The target was holo-[acyl-carrier-protein] synthase from Deltaproteobacteria bacterium ADurb.BinA179.

Target sequence: MIIGVGIDIVDAGRISALLNKHGERFQQRVFTREEILYCRRMRDPSLHFSARFAAKEAAAKALGTGFSKGIRFIDIEVSHTGGTPKILFHNRARRIADDLGVSTAHVSISHEHLMAVAIVILEKIP

Starting minibinder: MKEYESEIVVEGETFTLKSKDGVVWVEAPDGSIVWREDIPDVDPEEFEILKFLQPRTIKNLLDLR

Structure prediction before any mutation:
């Protein structure tokens, strides 16, 4: 049973500007250590950071909260263990997902030119 | 005691980003608090990053309502 859907689209140029101006301070505000390590080894790091930003926003919308109720950007992590993106909820975001009965979170990411889009589907499996 | 305050515009409406004593929050035009986070040791650079992030975060919160 689908219990939440979120979509978000991000201008990668805005993310790139933050990366250029603030570097690690911006990265550490928004991304987990594992996300930073993954994105930094990619050929175009700013595109991968932008995709994760979109995915975090999409996941927060799918929870029905956005980044409210104590949910931080770092509480929603995009993992690439196994070669496909996966959503991990931590701390307050995890508690909210558990209260909703989320058993699986699906994420799909696409990009074209300077835009990244992500969709997140939260599923409850009986 | 370092305090920061700046206006942010979200879809034509003026919100206020504020920082005091390790707490950062956004006030709507009616004075209600629409976002807050505990962030110890906020400095001018951290505040500028938040000022850049918050208009989008607030827009997304408003879109859910």
């Amino acid at each position: 049973m689908i219990i939440g859907v979120g979509i978000d689209i991000v201008d990668a140029g805005r993310i790139s500007a933050l990366l250029n101006k603030h570097g690690e301070r911006f990265q550490q505000r928004v991304f987990t250590r594992e996300e930073i390590l993954y994105c930094r080894r990619m050929r175009d790091p700013s595109l991968h950071f932008s995709a994760r930003f979109a995915a975090k926003e999409a996941a927060a919308k799918a929870l029905g909260t956005g980044f409210s109720k104590g949910i931080r950007f770092i509480d929603i992590e995009v993992s690439h263990t196994g070669g496909t993106p996966k959503i991990l909820f931590h701390n307050r975001a995890r508690r909210i997902a558990d209260d909703l009965g989320v058993s699986t979170a699906h994420v799909s990411i696409s990009h074209e030119h300077l835009m990244a889009v992500a969709i997140v589907i939260l599923e409850k499996i009986p | 005691m370092k305090e920061y305050e700046s206006e942010i515009v979200v879809e034509g409406e003026t919100f206020t980003l504020k920082s005091k004593d390790g707490v950062v929050w956004v006030e709507a035009p009616d004075g209600s608090i629409v976002w807050r986070e505990d962030i110890p040791d906020v400095d001018p650079e951290e505040f500028e990053i938040l000022k850049f992030l918050q208009p989008r975060t607030i827009k997304n919160l408003l879109d859910l309502r």

All structures were predicted, and every effect on binding was computed from those models rather than measured.

The first step swapped Phe52Met in the binder's helix and was predicted to be neutral. Phe52 had rested against the target's Arg14 and Leu18, whereas methionine kept only Leu18. The binder's Glu48 gained contact with target His22, while its Arg56 lost contact with target Phe53. A flexible hydrophobic side chain apparently served about as well as the ring, and the starting design remained the running best.

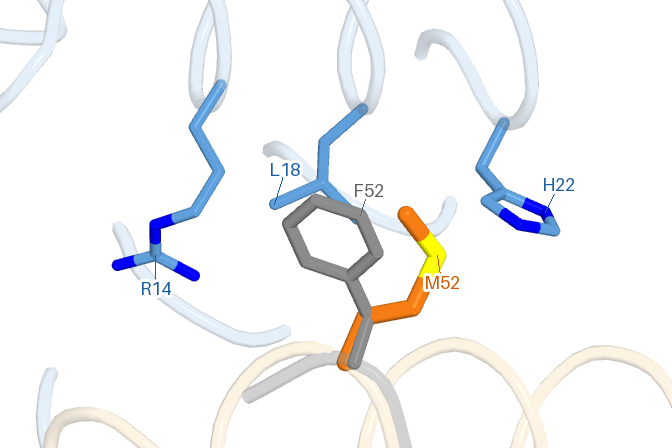
Phe52Met is shown near target Arg14, Leu18 and His22, with the old side chain gray, the new one orange and target residues blue. Throughout, dashed lines are the polar contacts of just the one model drawn; the description keeps to bonds found in a majority of the models.

Val24Ser, in the binder's third strand, outperformed the starting design in silico. Neither valine nor the smaller, polar serine made steady contact with the target. Elsewhere, the binder's Asp63 gained a salt bridge to target Lys61, so the benefit may have been indirect. Ser24 was carried forward.

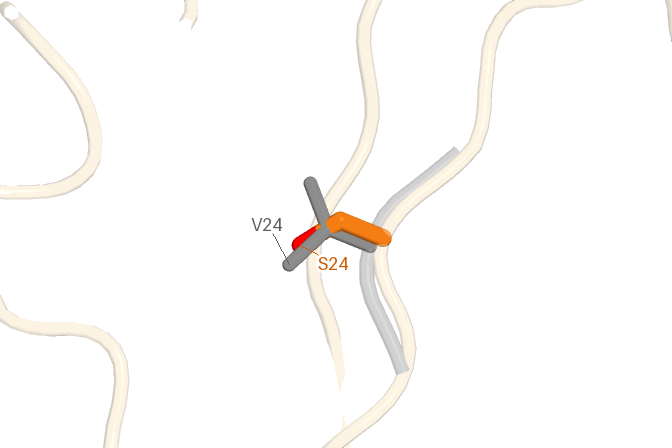
Val24Ser is shown, with no target residue close enough to be drawn.

Three helix swaps came next, Arg56Phe, Ile58Val and Asp63Glu, and predicted affinity was higher. Arg56 had formed a salt bridge with target Asp8 and a hydrogen bond to the backbone of target Ile9. Phenylalanine gave these up, keeping contact with target Phe53 and adding Arg14. Position 58 stayed off the interface. Glu63 preserved the bridge to target Lys61, although it lay near the like charge of Asp8. No single swap could be credited, and all three entered the running best.

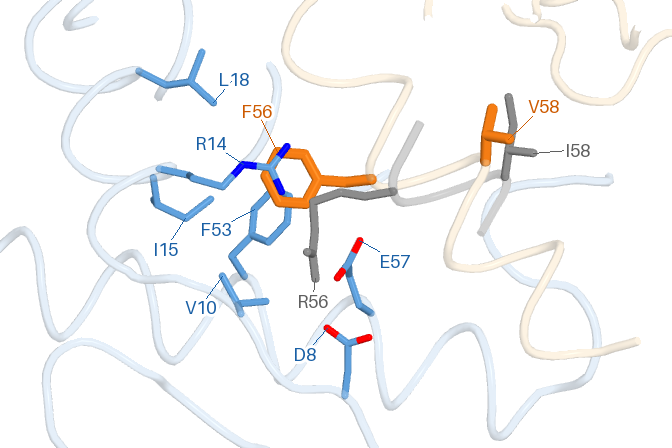
Arg56Phe and Ile58Val are shown with target Asp8, Val10, Arg14, Ile15, Leu18, Phe53 and Glu57.

The helix swaps Glu48Leu, Leu53Val and Glu63Arg were predicted to be strongly deleterious and were discarded. The variant could not be placed reliably on the target. The binder's Glu48 had only grazed target His22, but its Leu53 had nestled among target Phe26, Arg29, Val30 and Phe53. The shorter valine may have underfilled that patch, and arginine at 63 would have faced target Lys61 with a like charge.

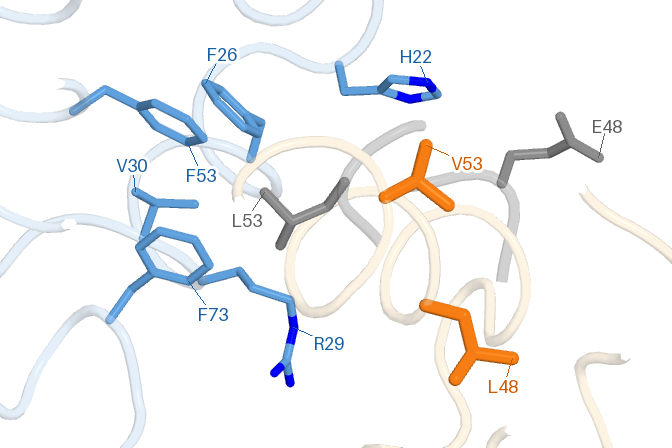
Leu53Val and Glu48Leu are laid onto the earlier pose, beside target His22, Phe26, Arg29, Val30, Phe53 and Phe73.

Asp41Asn, alone in a binder loop, was far inferior by the score. Asp41 had no lasting contact with the target, yet replacing its carboxylate with a neutral amide left the binding pose uncertain. The contacts did not explain this, and the running best stood.

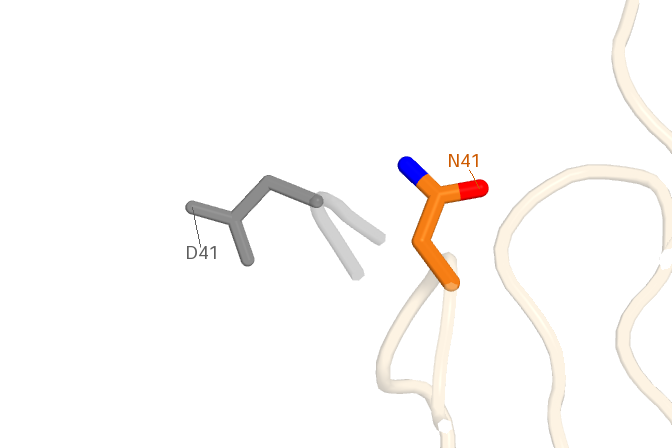
Asp41Asn is laid onto the earlier pose, with no target residue near enough to appear.

With Glu45Trp, Ile49His and Thr57Leu in the helix, predicted affinity was much lower, and the set was dropped. No dependable pose emerged. The binder's Glu45 had hydrogen-bonded to target His22 and paired with Arg25, a charge interaction that tryptophan cannot supply. Its Ile49 had lain against those residues and target Phe26 and Arg29, where the more polar histidine may have fitted poorly. Its Thr57 had touched target Phe67 and Phe73. Any of the swaps could have been responsible.

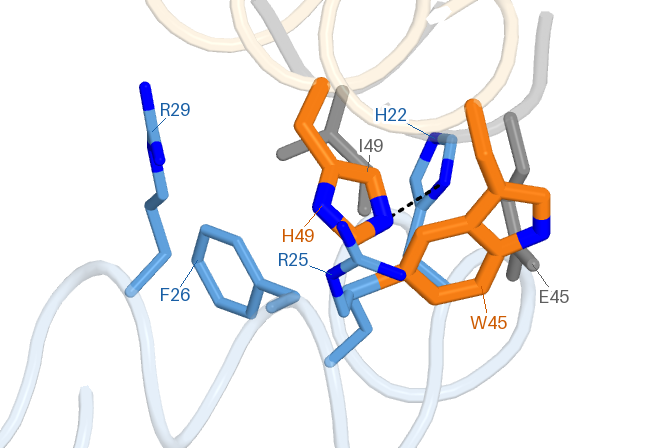
Ile49His and Glu45Trp are shown with target His22, Arg25, Phe26 and Arg29.

The next step combined Ile49Phe, Phe52Tyr and Leu53Val, which underperformed badly in silico and were not kept. Phe49 touched target Arg29 and Val30 but lost His22, Arg25 and Phe26. Tyr52 gained a hydrogen bond to target Lys21, while Val53 exchanged leucine's whole patch for target Phe73 alone. The binder's Glu37 and Ile39 also lost target Arg29. Changing the shapes of these helix side chains seemed to have shifted the fit, at a cost that the new hydrogen bond did not repay.

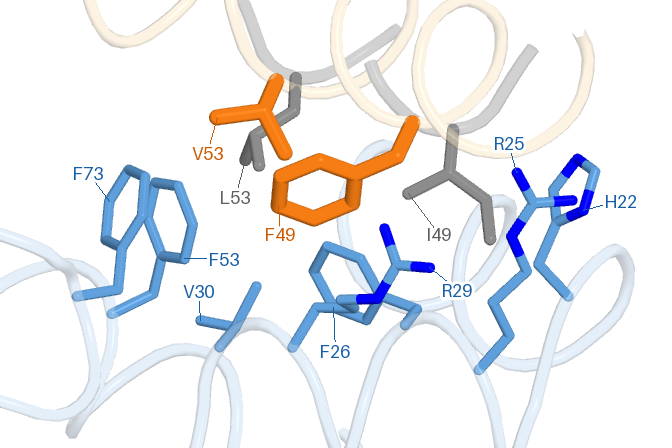
Ile49Phe and Leu53Val appear with target His22, Arg25, Phe26, Arg29, Val30, Phe53 and Phe73.

The single helix swap Phe56Asn was predicted to destabilize the complex greatly and was rejected. The ring had lain against target Arg14 and Phe53, and with asparagine the binder found no convincing placement. A short polar side chain probably offered neither the surface of phenylalanine nor the reach and charge of the original arginine.

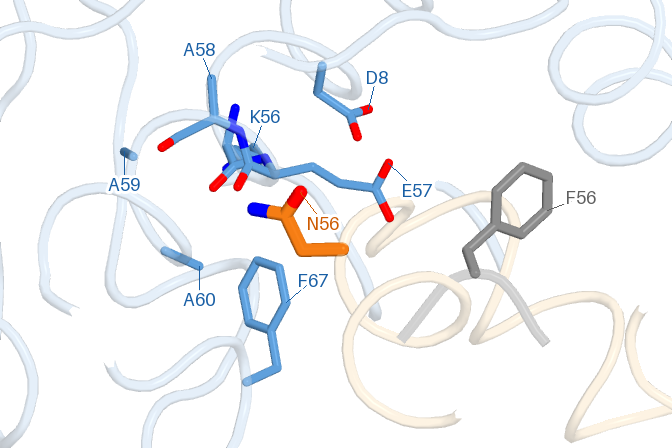
Phe56Asn is laid onto the earlier pose, with target Asp8, Lys56, Glu57, Ala58, Ala59, Ala60 and Phe67.

Ile39Leu, in a binder loop, was inferior by the score, so isoleucine stayed. Both isomers touched target Arg29. With leucine, however, the binder's Leu53 lost its contact with that arginine, and its Thr57 lost target Phe73. The branching of this side chain may have influenced how the helix was seated.

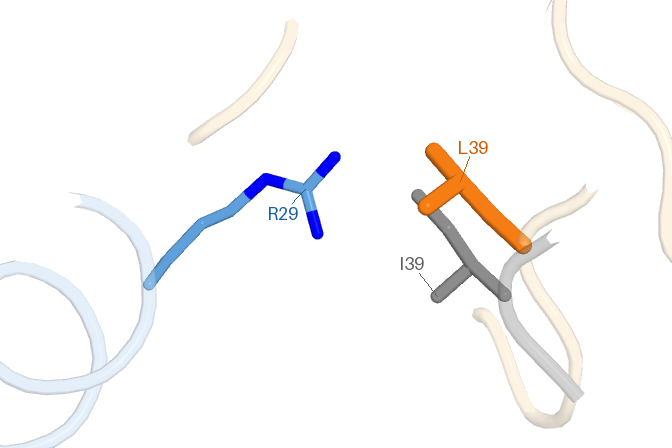
Ile39Leu is shown beside target Arg29.

Together, the helix swaps Phe56Leu, Thr57Tyr and Leu61His gave much lower predicted affinity and were set aside. Leu56 kept target Phe53 but lost Arg14. Tyr57 retained threonine's contacts with target Phe67 and Phe73 and added hydrogen bonds to the backbone of Phe67 and Ser68. His61 lost leucine's faint contact with target Thr65, Gly66 and Ser68. The added bonds evidently did not compensate, although the source of the penalty was not isolated.

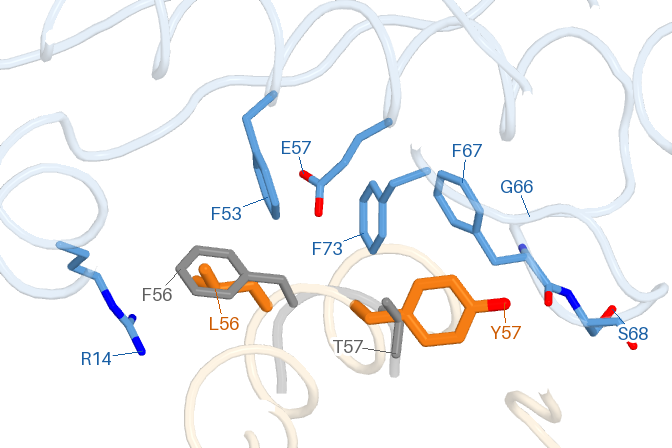
Thr57Tyr and Phe56Leu are shown with target Arg14, Phe53, Glu57, Gly66, Phe67, Ser68 and Phe73.

Ile39Val in the loop, with Ile49Pro and Leu61Phe in the helix, was predicted to be highly deleterious. Val39 no longer reached target Arg29, Pro49 kept only target Arg25, and Phe61 had no steady partner. Proline lacks a backbone amide hydrogen and may have distorted the helix. The binder's Val34 and Arg36 gained backbone hydrogen bonds to target Ser68 and Phe67, but its Asp43 lost the bridge to target Arg25, suggesting a displaced binder. The running best was unchanged.

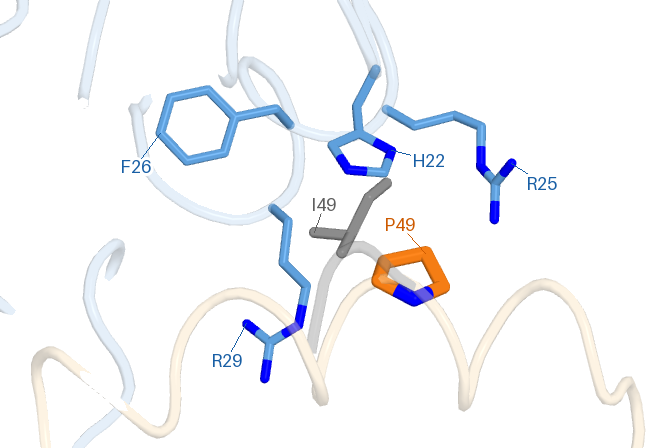
Ile49Pro is shown with target His22, Arg25, Phe26 and Arg29.

A variant with Phe56Tyr, Asn60Tyr and Glu63Gln along the helix was far inferior by the score and went no further. Tyr56 hydrogen-bonded to target Arg14 and still touched Phe53. Tyr60 replaced asparagine's bond to the backbone of target Glu57 with one to that of Lys61, and spread onto Thr65 and Gly66. Neutral Gln63 lost the salt bridge to target Lys61, and the binder's Leu64 lost target Lys61 and Gly64. Added bulk and lost charge pairing may both have loosened this end of the helix.

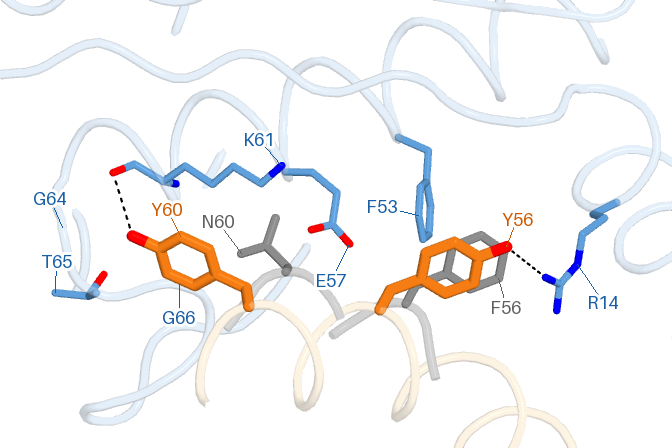
Asn60Tyr and Phe56Tyr appear with target Arg14, Phe53, Glu57, Lys61, Gly64, Thr65 and Gly66.

The loop swap Asp41Asn was then joined by Pro55Ser and Phe56Arg in the helix, and the set was predicted to stabilize the complex. The restored Arg56 formed salt bridges with target Asp8 and Glu57, bonded to the Ile9 backbone and lay against Phe53. The binder's Phe52 gained target Arg14, Ile15 and Phe26. Neither Asn41 nor Ser55 touched the target steadily, though removing proline may have relaxed the helix. Since Asn41 had fared poorly alone and Arg56 had been replaced in an earlier gain, their effects apparently depended on context. All three swaps passed into the running best.

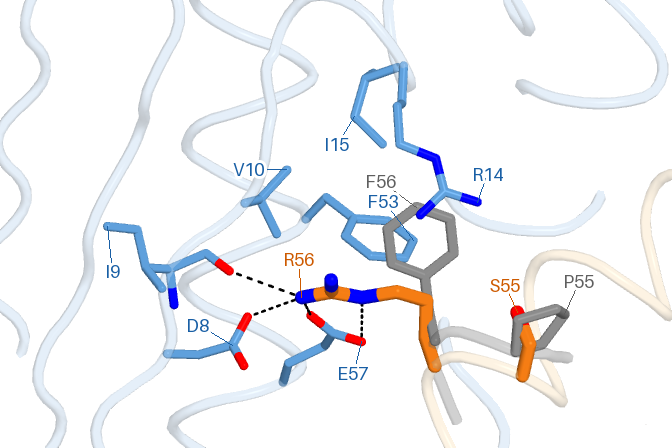
Phe56Arg and Pro55Ser are shown with target Asp8, Ile9, Val10, Arg14, Ile15, Phe53 and Glu57.

Glu46Asp, Phe52Asp and Thr57Ile, all in the helix, underperformed by a wide margin in silico and were abandoned. The shorter Asp46 kept the bridge to target Arg25 but lost Arg29. Asp52 made polar contacts with target Lys21 and His22, yet retained only Leu18 from the ring's contacts with Arg14, Ile15, Leu18, Phe26 and Phe53. Ile57 touched target Phe73 instead of Phe67. Replacing an aromatic ring with a charge on a largely hydrophobic patch was one plausible cause.

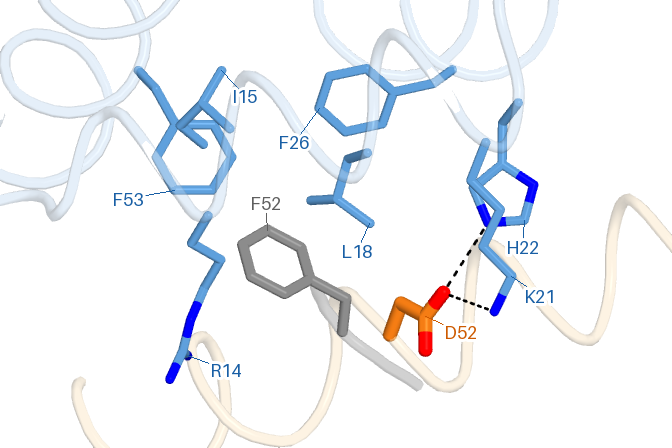
Phe52Asp is shown with target Arg14, Ile15, Leu18, Lys21, His22, Phe26 and Phe53.

The loop swaps Ile39Val and Asp43Pro, with Glu45Arg in the helix, were predicted to destabilize the complex severely. The models gave no trustworthy pose. The binder's Ile39 had touched target Arg29, and its Asp43 and Glu45 had both paired with target Arg25. Removing both acids and adding a positive charge probably turned attraction into repulsion. None of the swaps was retained.

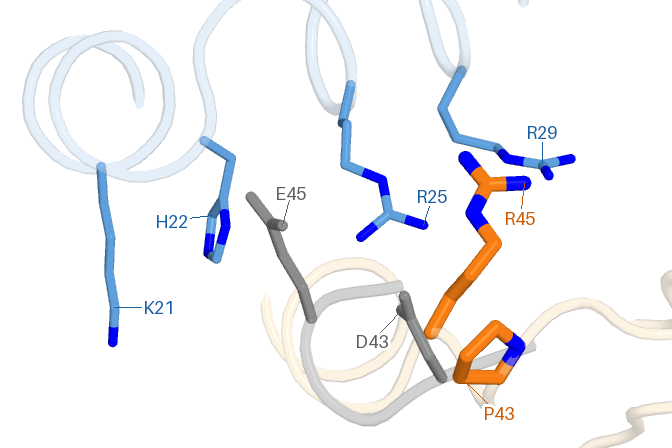
Glu45Arg and Asp43Pro are laid onto the earlier pose, near target Lys21, His22, Arg25 and Arg29.

Ser6Glu, in the binder's first strand, left predicted affinity essentially unchanged. Neither residue engaged the target, so the added charge presumably had little to act on. The running best kept serine.

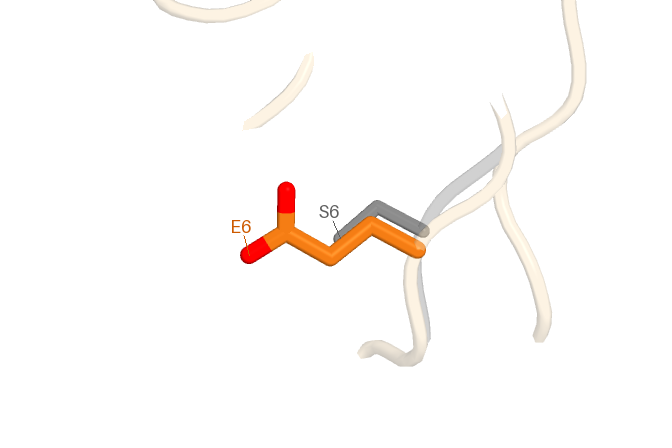
Ser6Glu is shown, with no target residue within drawing range.

Asp43Gln in the loop, with Phe52Tyr and Leu61Ser in the helix, was predicted to be strongly deleterious and was not adopted. The binder's placement was again unresolved. Glutamine removed a charge that had paired with target Arg25, and tyrosine added a hydroxyl to a ring that had sat on a largely nonpolar patch. Leu61 had only brushed target Thr65, Gly66 and Ser68. The swaps' separate effects could not be distinguished.

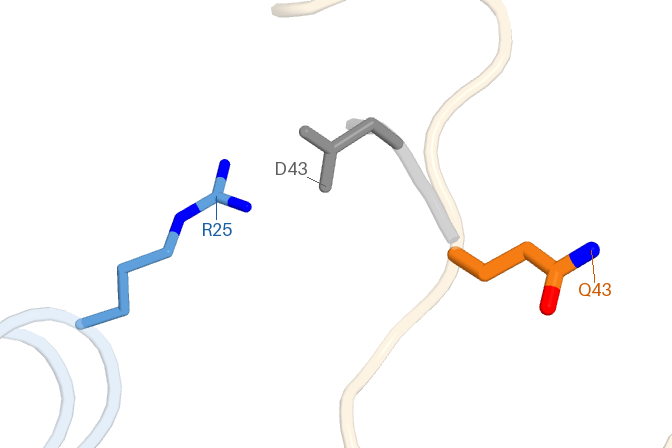
Asp43Gln is laid onto the earlier pose, beside target Arg25.

Glu37Leu, in the binder's fourth strand, was about equal by the score. Leucine gave up the salt bridge to target Arg29, kept contact with Arg72 and added Gly70. That bridge seemed dispensable, perhaps because the binder's Glu46 also paired with Arg29. The running best kept glutamate.

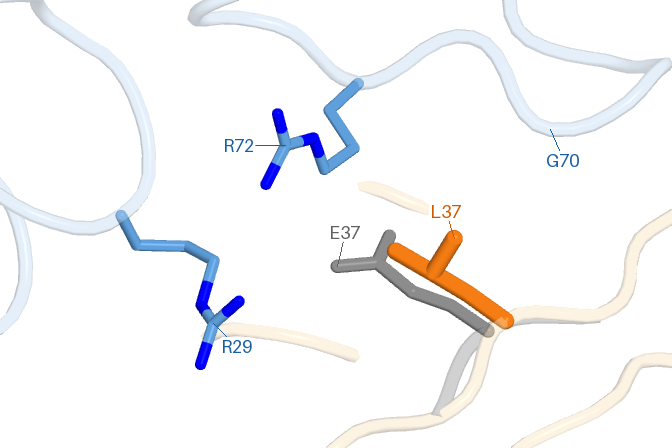
Glu37Leu is shown with target Arg29, Gly70 and Arg72.

The best design overall carried Val24Ser, Asp41Asn, Pro55Ser, Ile58Val and Asp63Glu, with position 56 returned to arginine. It far outperformed the starting design in silico, and its interface was predicted with confidence. Of the five changed residues, only Glu63 contacted the target steadily.

Final sequence: MKEYESEIVVEGETFTLKSKDGVSWVEAPDGSIVWREDIPNVDPEEFEILKFLQSRTVKNLLELR

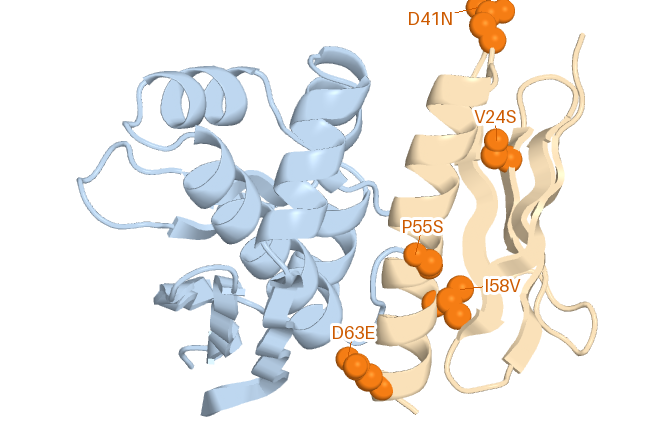
The whole final complex is shown with the target pale blue, the binder pale orange and side chains differing from the start as orange spheres.

The predictions favored a helix with a hydrophobic center and charged flanks. The binder's Ile49, Phe52 and Leu53 together covered target Ile15, Leu18, Phe26, Val30 and Phe53, although methionine was tolerated at 52 in the starting design. On one flank, acids at binder positions 43, 45 and 46 met target Arg25 and Arg29, and isoleucine was preferred to leucine at 39. On the other, the binder's Arg56 reached target Asp8 and Glu57, while its Asn60, Glu63 and Leu64 gathered around target Lys61. Phenylalanine also served at 56 in one background, but asparagine did not.

Designs fared poorly when they reshaped the hydrophobic center, put proline or a charge into it, or removed the acids facing target Arg25 and Lys61. Most of that evidence came from combined swaps, and new hydrogen bonds did not rescue those variants. The predictions favored preserving the close nonpolar fit and the charge pairing around it, while leaving room for changes away from the interface.